# A nanobody against a DUF1653 domain-containing protein

A phenylalanine on a loop of our target, a DUF1653 domain-containing protein, offered its aromatic ring to the framework of a nanobody. All structures and binding outcomes here were in silico predictions, judged by how a model scored the interface.

The target: MSLQPGLYRHYKGQQYRVIGVARHSETEEELVVYQALYGEFGLWVRPLSMFTETVQVNGEQIARFALVSAEPNPFPQP

The starting nanobody: QVQLQESGGGLVQPGGSLRLSCAASGSIFGIYYMGWYRQPPGKQREWVATIFSNGSTNYADSVKGRFAISRDNAKNTVYLQMNDLKPEDTAVYYCNALQALRLSWGQGTQVTVSS

Modelled complex:
């Protein structure tokens, strides 16, 4: 299941750019490839399930990473 | 590996305009996006604008409507047109590119908007 590439906001306020979803070559686990839009602007990976989960903040379930703006997928699916 | 060189910075009055250029050379194949970041005095570097290989663009809220990013593919050059400049736009402006999941940075060009 693909994830929309684009700008996302972490529930603590920082922005990230999701580039796409890759599959781990040995475990086949789906990993979100994303860039921090702060600090050293590093590229990171996170399991898709952990990227898309909700968190509880002040009694509400909110997205850990919420889509802000869609951007092109650099690795279009066949 | 791509090499990036910015130019076009300078001193400008509030309300003025500047156009920054970022020339890409060396190994330019496979660039996913190019963009601009800036570092104001005493602050962390922040994202400004991005242009993707398909020509689409995205901007930080603080510059929407005032800045425009564009590309000349024949020259492998990305531009940042900065209009209605404000003192808070004073910063070193850096070009970057994402190529093969690797970030490359230019050395920066100074933009100073005198109040």
């Amino acid at each position: 299941m693909s994830l929309q590439p684009g700008l996302y906001r972490h529930y603590k306020g920082q922005q990230y750019r999701v580039i796409g979803v890759a599959r781990h070559s040995e475990t086949e686990e789906e990993l979100v490839v994303y860039q921090a839009l702060y600090g050293e602007f590093g590229l990171w990976v996170r399991p898709l399930s952990m990227f898309t989960e909700t968190v509880q903040v002040n009694g509400e379930q909110i997205a850990r990473f919420a889509l802000v703006s869609a951007e092109p997928n650099p690795f279009p699916q066949p | 590996q791509v090499q990036l060189q910015e130019s076009g910075g300078g001193l400008v009055q509030p309300g003025g305009s500047l156009r920054l250029s970022c020339a890409a050379s060396g190994s330019i194949f496979g660039i996913y996006y190019m963009g601009w970041y800036r570092q104001p005095p005493g602050k962390q570097r922040e994202w400004v604008a991005t242009i993707f290989s398909n020509g689409s663009t995205n901007y930080a809220d603080s510059v929407k409507g005032r800045f425009a990013i564009s590309r000349d593919n024949a020259k492998n050059t990305v531009y940042l047109q900065m209009n209605d400049l404000k003192p808070e736009d004073t910063a070193v402006y850096y070009c970057n590119a994402l190529q093969a999941l690797r970030l490359s940075w230019g050395q920066g060009t100074q933009v100073t908007v005198s109040s």

That ring was target Phe41, cradled by binder Tyr37, Arg45, Leu103 and Trp105. On the target's strands, Gln35 and Arg17 hydrogen-bonded to binder Tyr33 and Thr50, respectively. The binder's CDR1 and CDR2 loops met the target's proline-rich tail.

## p.Ala100Arg and p.Leu101Phe

The first mutant, p.Ala100Arg with p.Leu101Phe in CDR3, was predicted to bind more weakly than the starting sequence. Binder Ala100 had lacked a steady partner, and Leu101 had only grazed target Leu43 and Phe75. The mutant could not be placed reliably, leaving its contacts unknown.

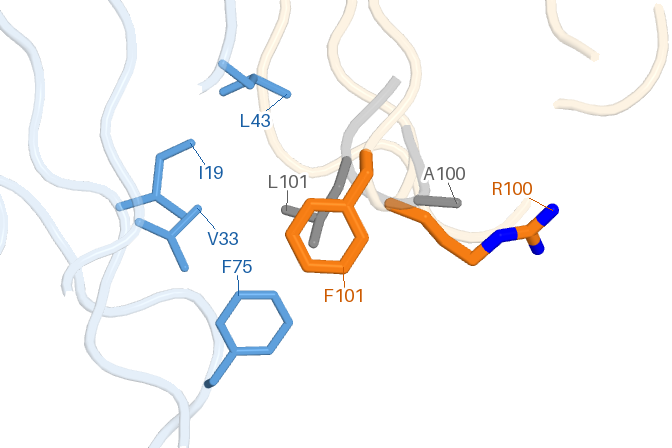
Here p.Ala100Arg and p.Leu101Phe are laid onto the parent's pose, old side chains gray and new orange, with target Ile19, Val33, Leu43 and Phe75 in blue. Dashes in these pictures mark polar contacts in a single prediction; the text follows the consensus of the predictions, so the two can differ.

## p.Ala100Arg

Alone, p.Ala100Arg was computed to be about neutral, and the parent sequence stayed. Neither alanine nor arginine held a steady contact. The previous loss therefore probably involved binder Phe101, alone or with the arginine, in this background.

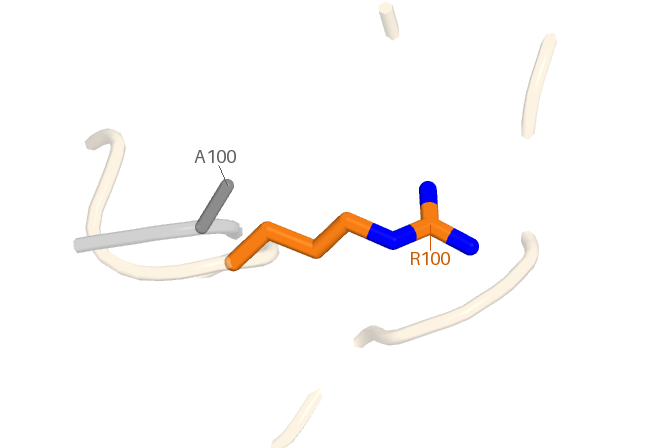
The change p.Ala100Arg is shown, with no target residue near enough to draw.

## p.Tyr32Trp

In CDR1, p.Tyr32Trp scored level with the parent sequence and was not kept. Tyrosine had hydrogen-bonded to the backbone of target Pro72 and rested on Pro74; tryptophan lay against target Ile19, Pro74 and Phe75. Broader nonpolar contact may have offset the lost bond.

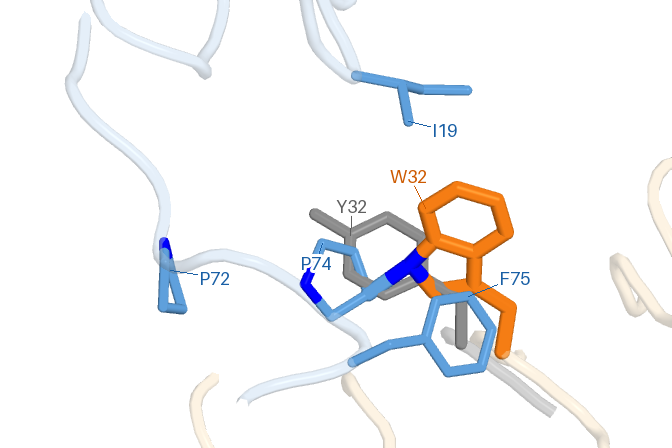
The change p.Tyr32Trp appears with target Ile19, Pro72, Pro74 and Phe75.

## p.Tyr32Gly, p.Phe52Glu and p.Leu101Phe

Combining p.Tyr32Gly, p.Phe52Glu and p.Leu101Phe was computed to be unfavorable, and no dependable pose emerged. The binder lost rings that had rested on target Pro74, Glu71 and Pro72. The new glutamate might also have repelled target Glu71, though no change was isolated.

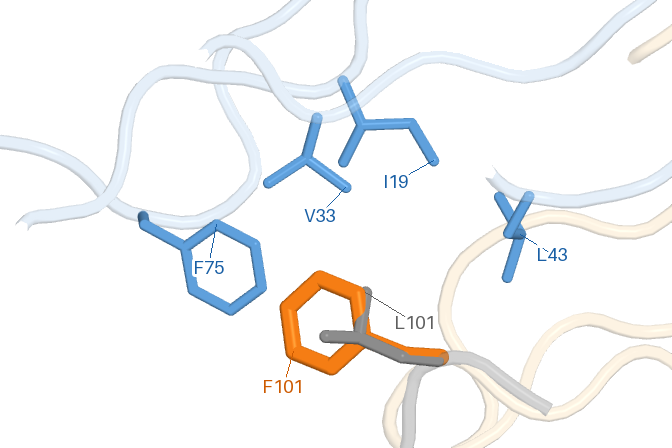
Overlaid on the parent's pose, p.Leu101Phe appears with target Ile19, Val33, Leu43 and Phe75.

## p.Phe52Gly, p.Asn58Leu and p.Leu103Asn

The mutant carrying p.Phe52Gly, p.Asn58Leu and p.Leu103Asn was inferior by the score, its placement uncertain. Leucine could not reproduce binder Asn58's hydrogen bonds to target Ser69 and Glu71. The other changes removed nonpolar surface that had met target Pro72 and Phe41, so any might have contributed.

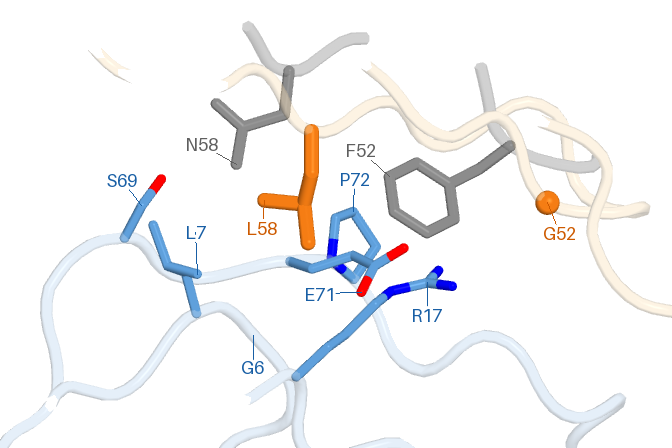
The changes p.Phe52Gly and p.Asn58Leu appear with target Arg17, Ser69, Glu71 and Pro72.

## p.Tyr33Phe, p.Ser56Thr and p.Leu98Tyr

Weaker binding was predicted for p.Tyr33Phe, p.Ser56Thr and p.Leu98Tyr together. Binder Tyr33 had bonded to target Gln35, binder Ser56 had brushed target Pro72, and binder Leu98 had leaned on target Ile19. Without a trustworthy pose, the missing hydroxyl and added bulk remained only suspects.

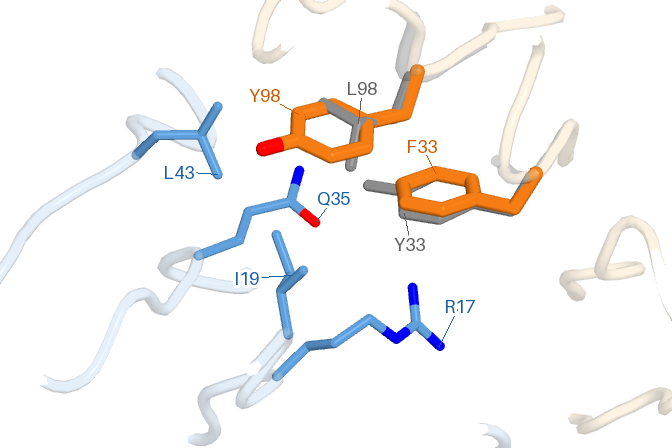
On the parent's pose, p.Tyr33Phe and p.Leu98Tyr appear with target Arg17, Ile19, Gln35 and Leu43.

## p.Asn58Trp and p.Leu101Met

Pairing p.Asn58Trp with p.Leu101Met was computed to be unfavorable and left the pose unresolved. Since binder Leu101 had made little contact, I suspected the bulky ring replacing the amide that had bonded to target Ser69 and Glu71.

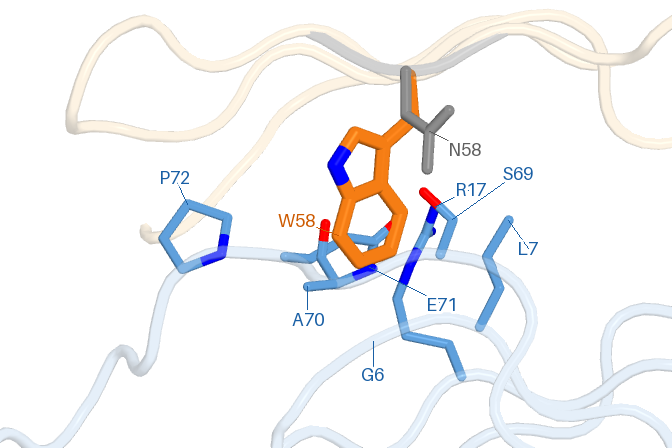
The change p.Asn58Trp is overlaid on the parent's pose near target Leu7, Arg17, Ser69 and Glu71.

## p.Tyr33Trp, p.Phe52Val and p.Leu101Arg

With p.Tyr33Trp, p.Phe52Val and p.Leu101Arg, the nanobody was predicted to bind more weakly. No reliable complex showed why. The changes removed the hydroxyl partnering target Gln35, shrank the side chain against target Glu71 and Pro72, and introduced charge near the target's nonpolar Leu43 and Phe75.

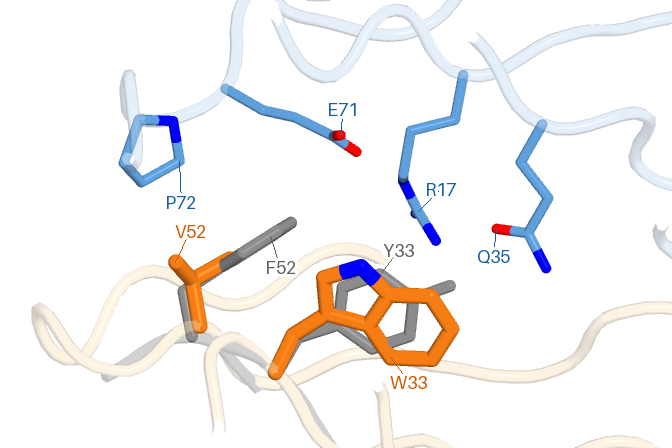
On the parent's pose, p.Tyr33Trp and p.Phe52Val appear with target Arg17, Gln35, Glu71 and Pro72.

## p.Asn54Tyr

The single CDR2 change p.Asn54Tyr was inferior by the score. Asparagine had nestled against target Pro72, whereas the mutant found no convincing pose. Perhaps a large ring fitted poorly beside the tail.

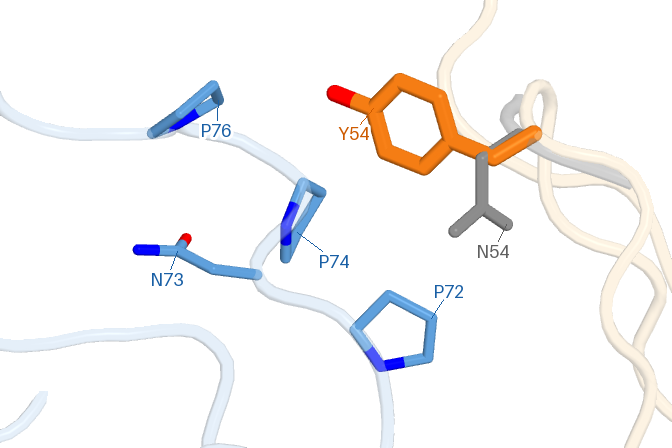
The change p.Asn54Tyr appears with target Pro72, Asn73, Pro74 and Pro76.

## p.Phe52Trp and p.Asn58Lys

Together, p.Phe52Trp and p.Asn58Lys weakened predicted binding and left the geometry uncertain. Both original residues had touched target Glu71. Lysine might seem a natural partner for that acid, but longer, larger side chains may have disturbed the existing fit.

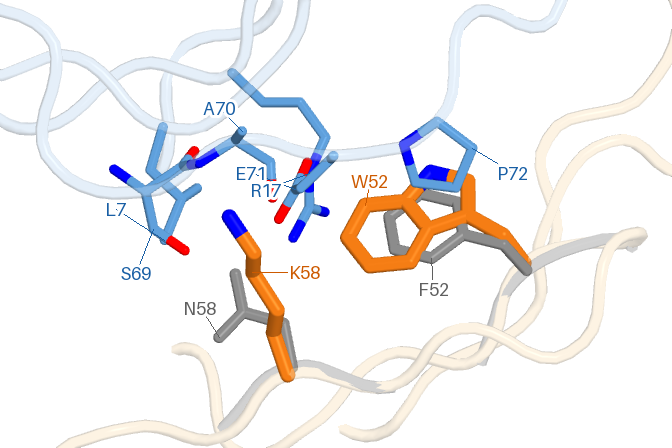
Laid onto the parent's pose, p.Phe52Trp and p.Asn58Lys appear with target Arg17, Ser69, Glu71 and Pro72.

## p.Tyr33Asn and p.Leu103Ala

The pair p.Tyr33Asn and p.Leu103Ala was computed to be unfavorable, so the starting design remained the parent sequence. Both original residues had reached target Gln35, and the leucine also met target Phe41. The replacements may have been too short, though no firm pose confirmed this.

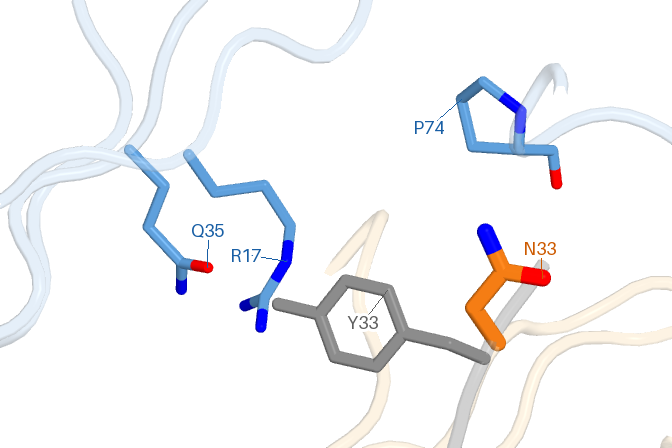
The change p.Tyr33Asn appears with target Arg17, Gln35 and Pro74.

## p.Tyr33Gln, p.Leu101Phe and p.Leu103Phe

The mutant with p.Tyr33Gln, p.Leu101Phe and p.Leu103Phe was predicted to bind more tightly and became the parent sequence. Binder Gln33 preserved the hydrogen bond to target Gln35, and binder Tyr37 now bonded there too. Binder Phe101 settled against target Leu43 and Phe75, which leucine had only skimmed. Binder Phe103 kept contact with target Gln35 while exchanging Phe41 for Gly42 and Leu43.

In CDR2, Ser56 took over from Phe52 and Asn54 against target Pro72, and binder Asn58 added packing against target Glu71. The new rings plausibly covered the nonpolar patch better, but Phe101 had also appeared in inferior mutants, so credit belonged to the combination.

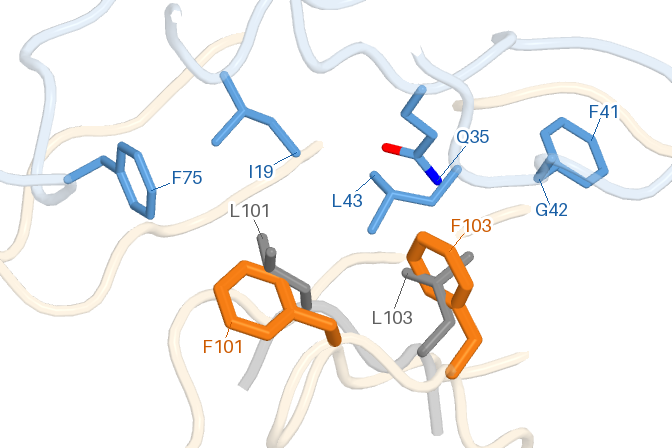
The changes p.Leu101Phe and p.Leu103Phe appear with target Gln35, Phe41, Gly42, Leu43 and Phe75.

## p.Phe29Ser

In CDR1, p.Phe29Ser was superior by the score and was carried forward. Neither residue touched the target steadily, suggesting an indirect effect. Binder Tyr32 gained contact with target Pro76, binder Ser56 left target Pro72, and binder Asn54 and Ser56 formed hydrogen bonds to target Asn73.

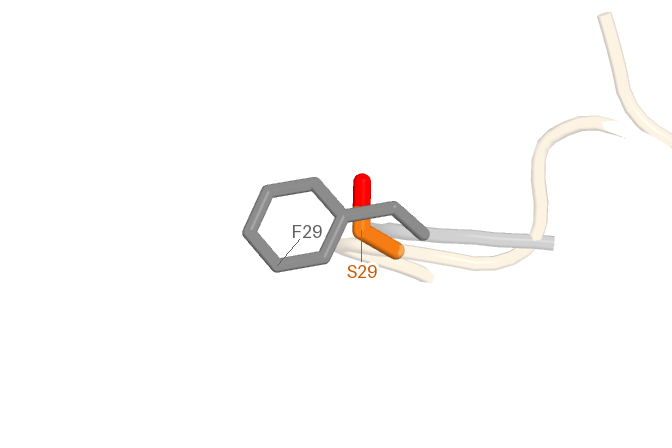
The change p.Phe29Ser is shown, with no target residue within drawing range.

## p.Asn54Gln, p.Asn58Gln and p.Phe101Val

Against this parent sequence, p.Asn54Gln, p.Asn58Gln and p.Phe101Val were computed to be strongly unfavorable, with no credible pose. Longer amides may have misaligned the bonds to target Asn73, Ser69 and Glu71. Valine also offered less surface for target Leu43, Phe75 and Pro76.

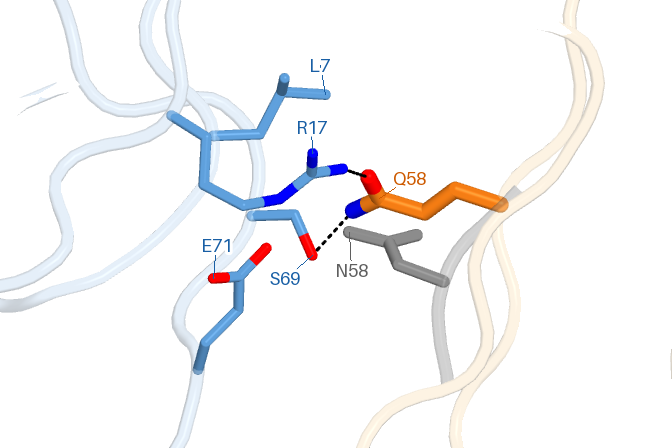
The change p.Asn58Gln appears with target Leu7, Arg17, Ser69 and Glu71.

## p.Gln99Arg and p.Ala100Arg

In CDR3, p.Gln99Arg with p.Ala100Arg gave tighter predicted binding, and both entered the parent sequence. Position 99 still lacked a steady partner, but binder Arg100 now reached target Pro78, and binder Tyr32 bonded to the backbone of target Pro74. Arg100 had earlier been neutral, so the gain may have depended on its neighbor or on the intervening changes.

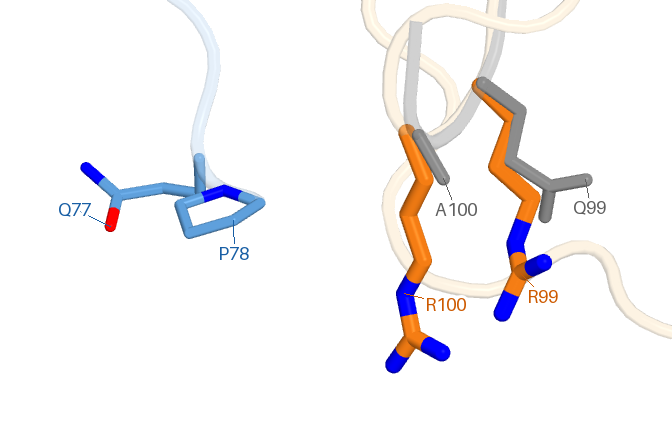
The changes p.Gln99Arg and p.Ala100Arg appear with target Gln77 and Pro78.

## p.Tyr32Ser and p.Phe52Ile

The mutant with p.Tyr32Ser and p.Phe52Ile was predicted to bind far more weakly. Serine lost tyrosine's hold on target Ile19, Pro74 and Pro76, while isoleucine retained target Glu71 but not Arg17 or Asn73. Binder Thr50 also parted from target Arg17, and binder Asn54 lost its bond to target Asn73. A new bond from binder Gln33 to target Arg17 apparently could not compensate.

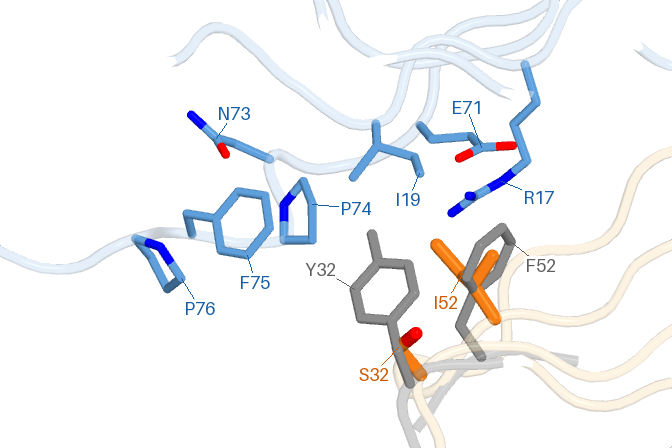
The changes p.Tyr32Ser and p.Phe52Ile appear with target Arg17, Ile19, Glu71, Asn73, Pro74 and Pro76.

## What this target asked of a binder

The best design, far superior to the start by the score and confidently modelled, carried p.Phe29Ser, p.Tyr33Gln, p.Gln99Arg, p.Ala100Arg, p.Leu101Phe and p.Leu103Phe.

Its sequence: QVQLQESGGGLVQPGGSLRLSCAASGSISGIYQMGWYRQPPGKQREWVATIFSNGSTNYADSVKGRFAISRDNAKNTVYLQMNDLKPEDTAVYYCNALRRFRFSWGQGTQVTVSS

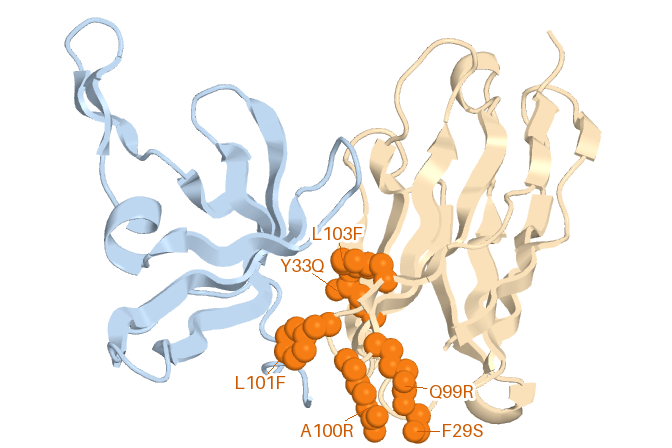
The whole complex shows the target in pale blue and the binder in pale orange, with changed side chains as orange spheres.

The predictions favored aromatic rings at binder positions 32, 52, 101 and 103, covering the target's tail and its Arg17, Ile19 and Leu43. In the framework, Tyr37, Arg45 and Trp105 held target Phe41, and binder Trp47 met target Leu7 and Leu37, though none was varied.

They also favored polar groups of suitable reach: binder Gln33 and Tyr37 for target Gln35, binder Thr50 for target Arg17, binder Asn54 and Ser56 for target Asn73, and binder Asn58 for target Ser69 and Glu71. At the binder's periphery, they preferred Ser29 and the Arg99–Arg100 pair.

They disfavored a bulky ring at binder position 54, along with mutants that removed the ring at 32, replaced Phe52 or Asn58, or put a small or polar residue at 103, although those latter warnings all came from combined changes.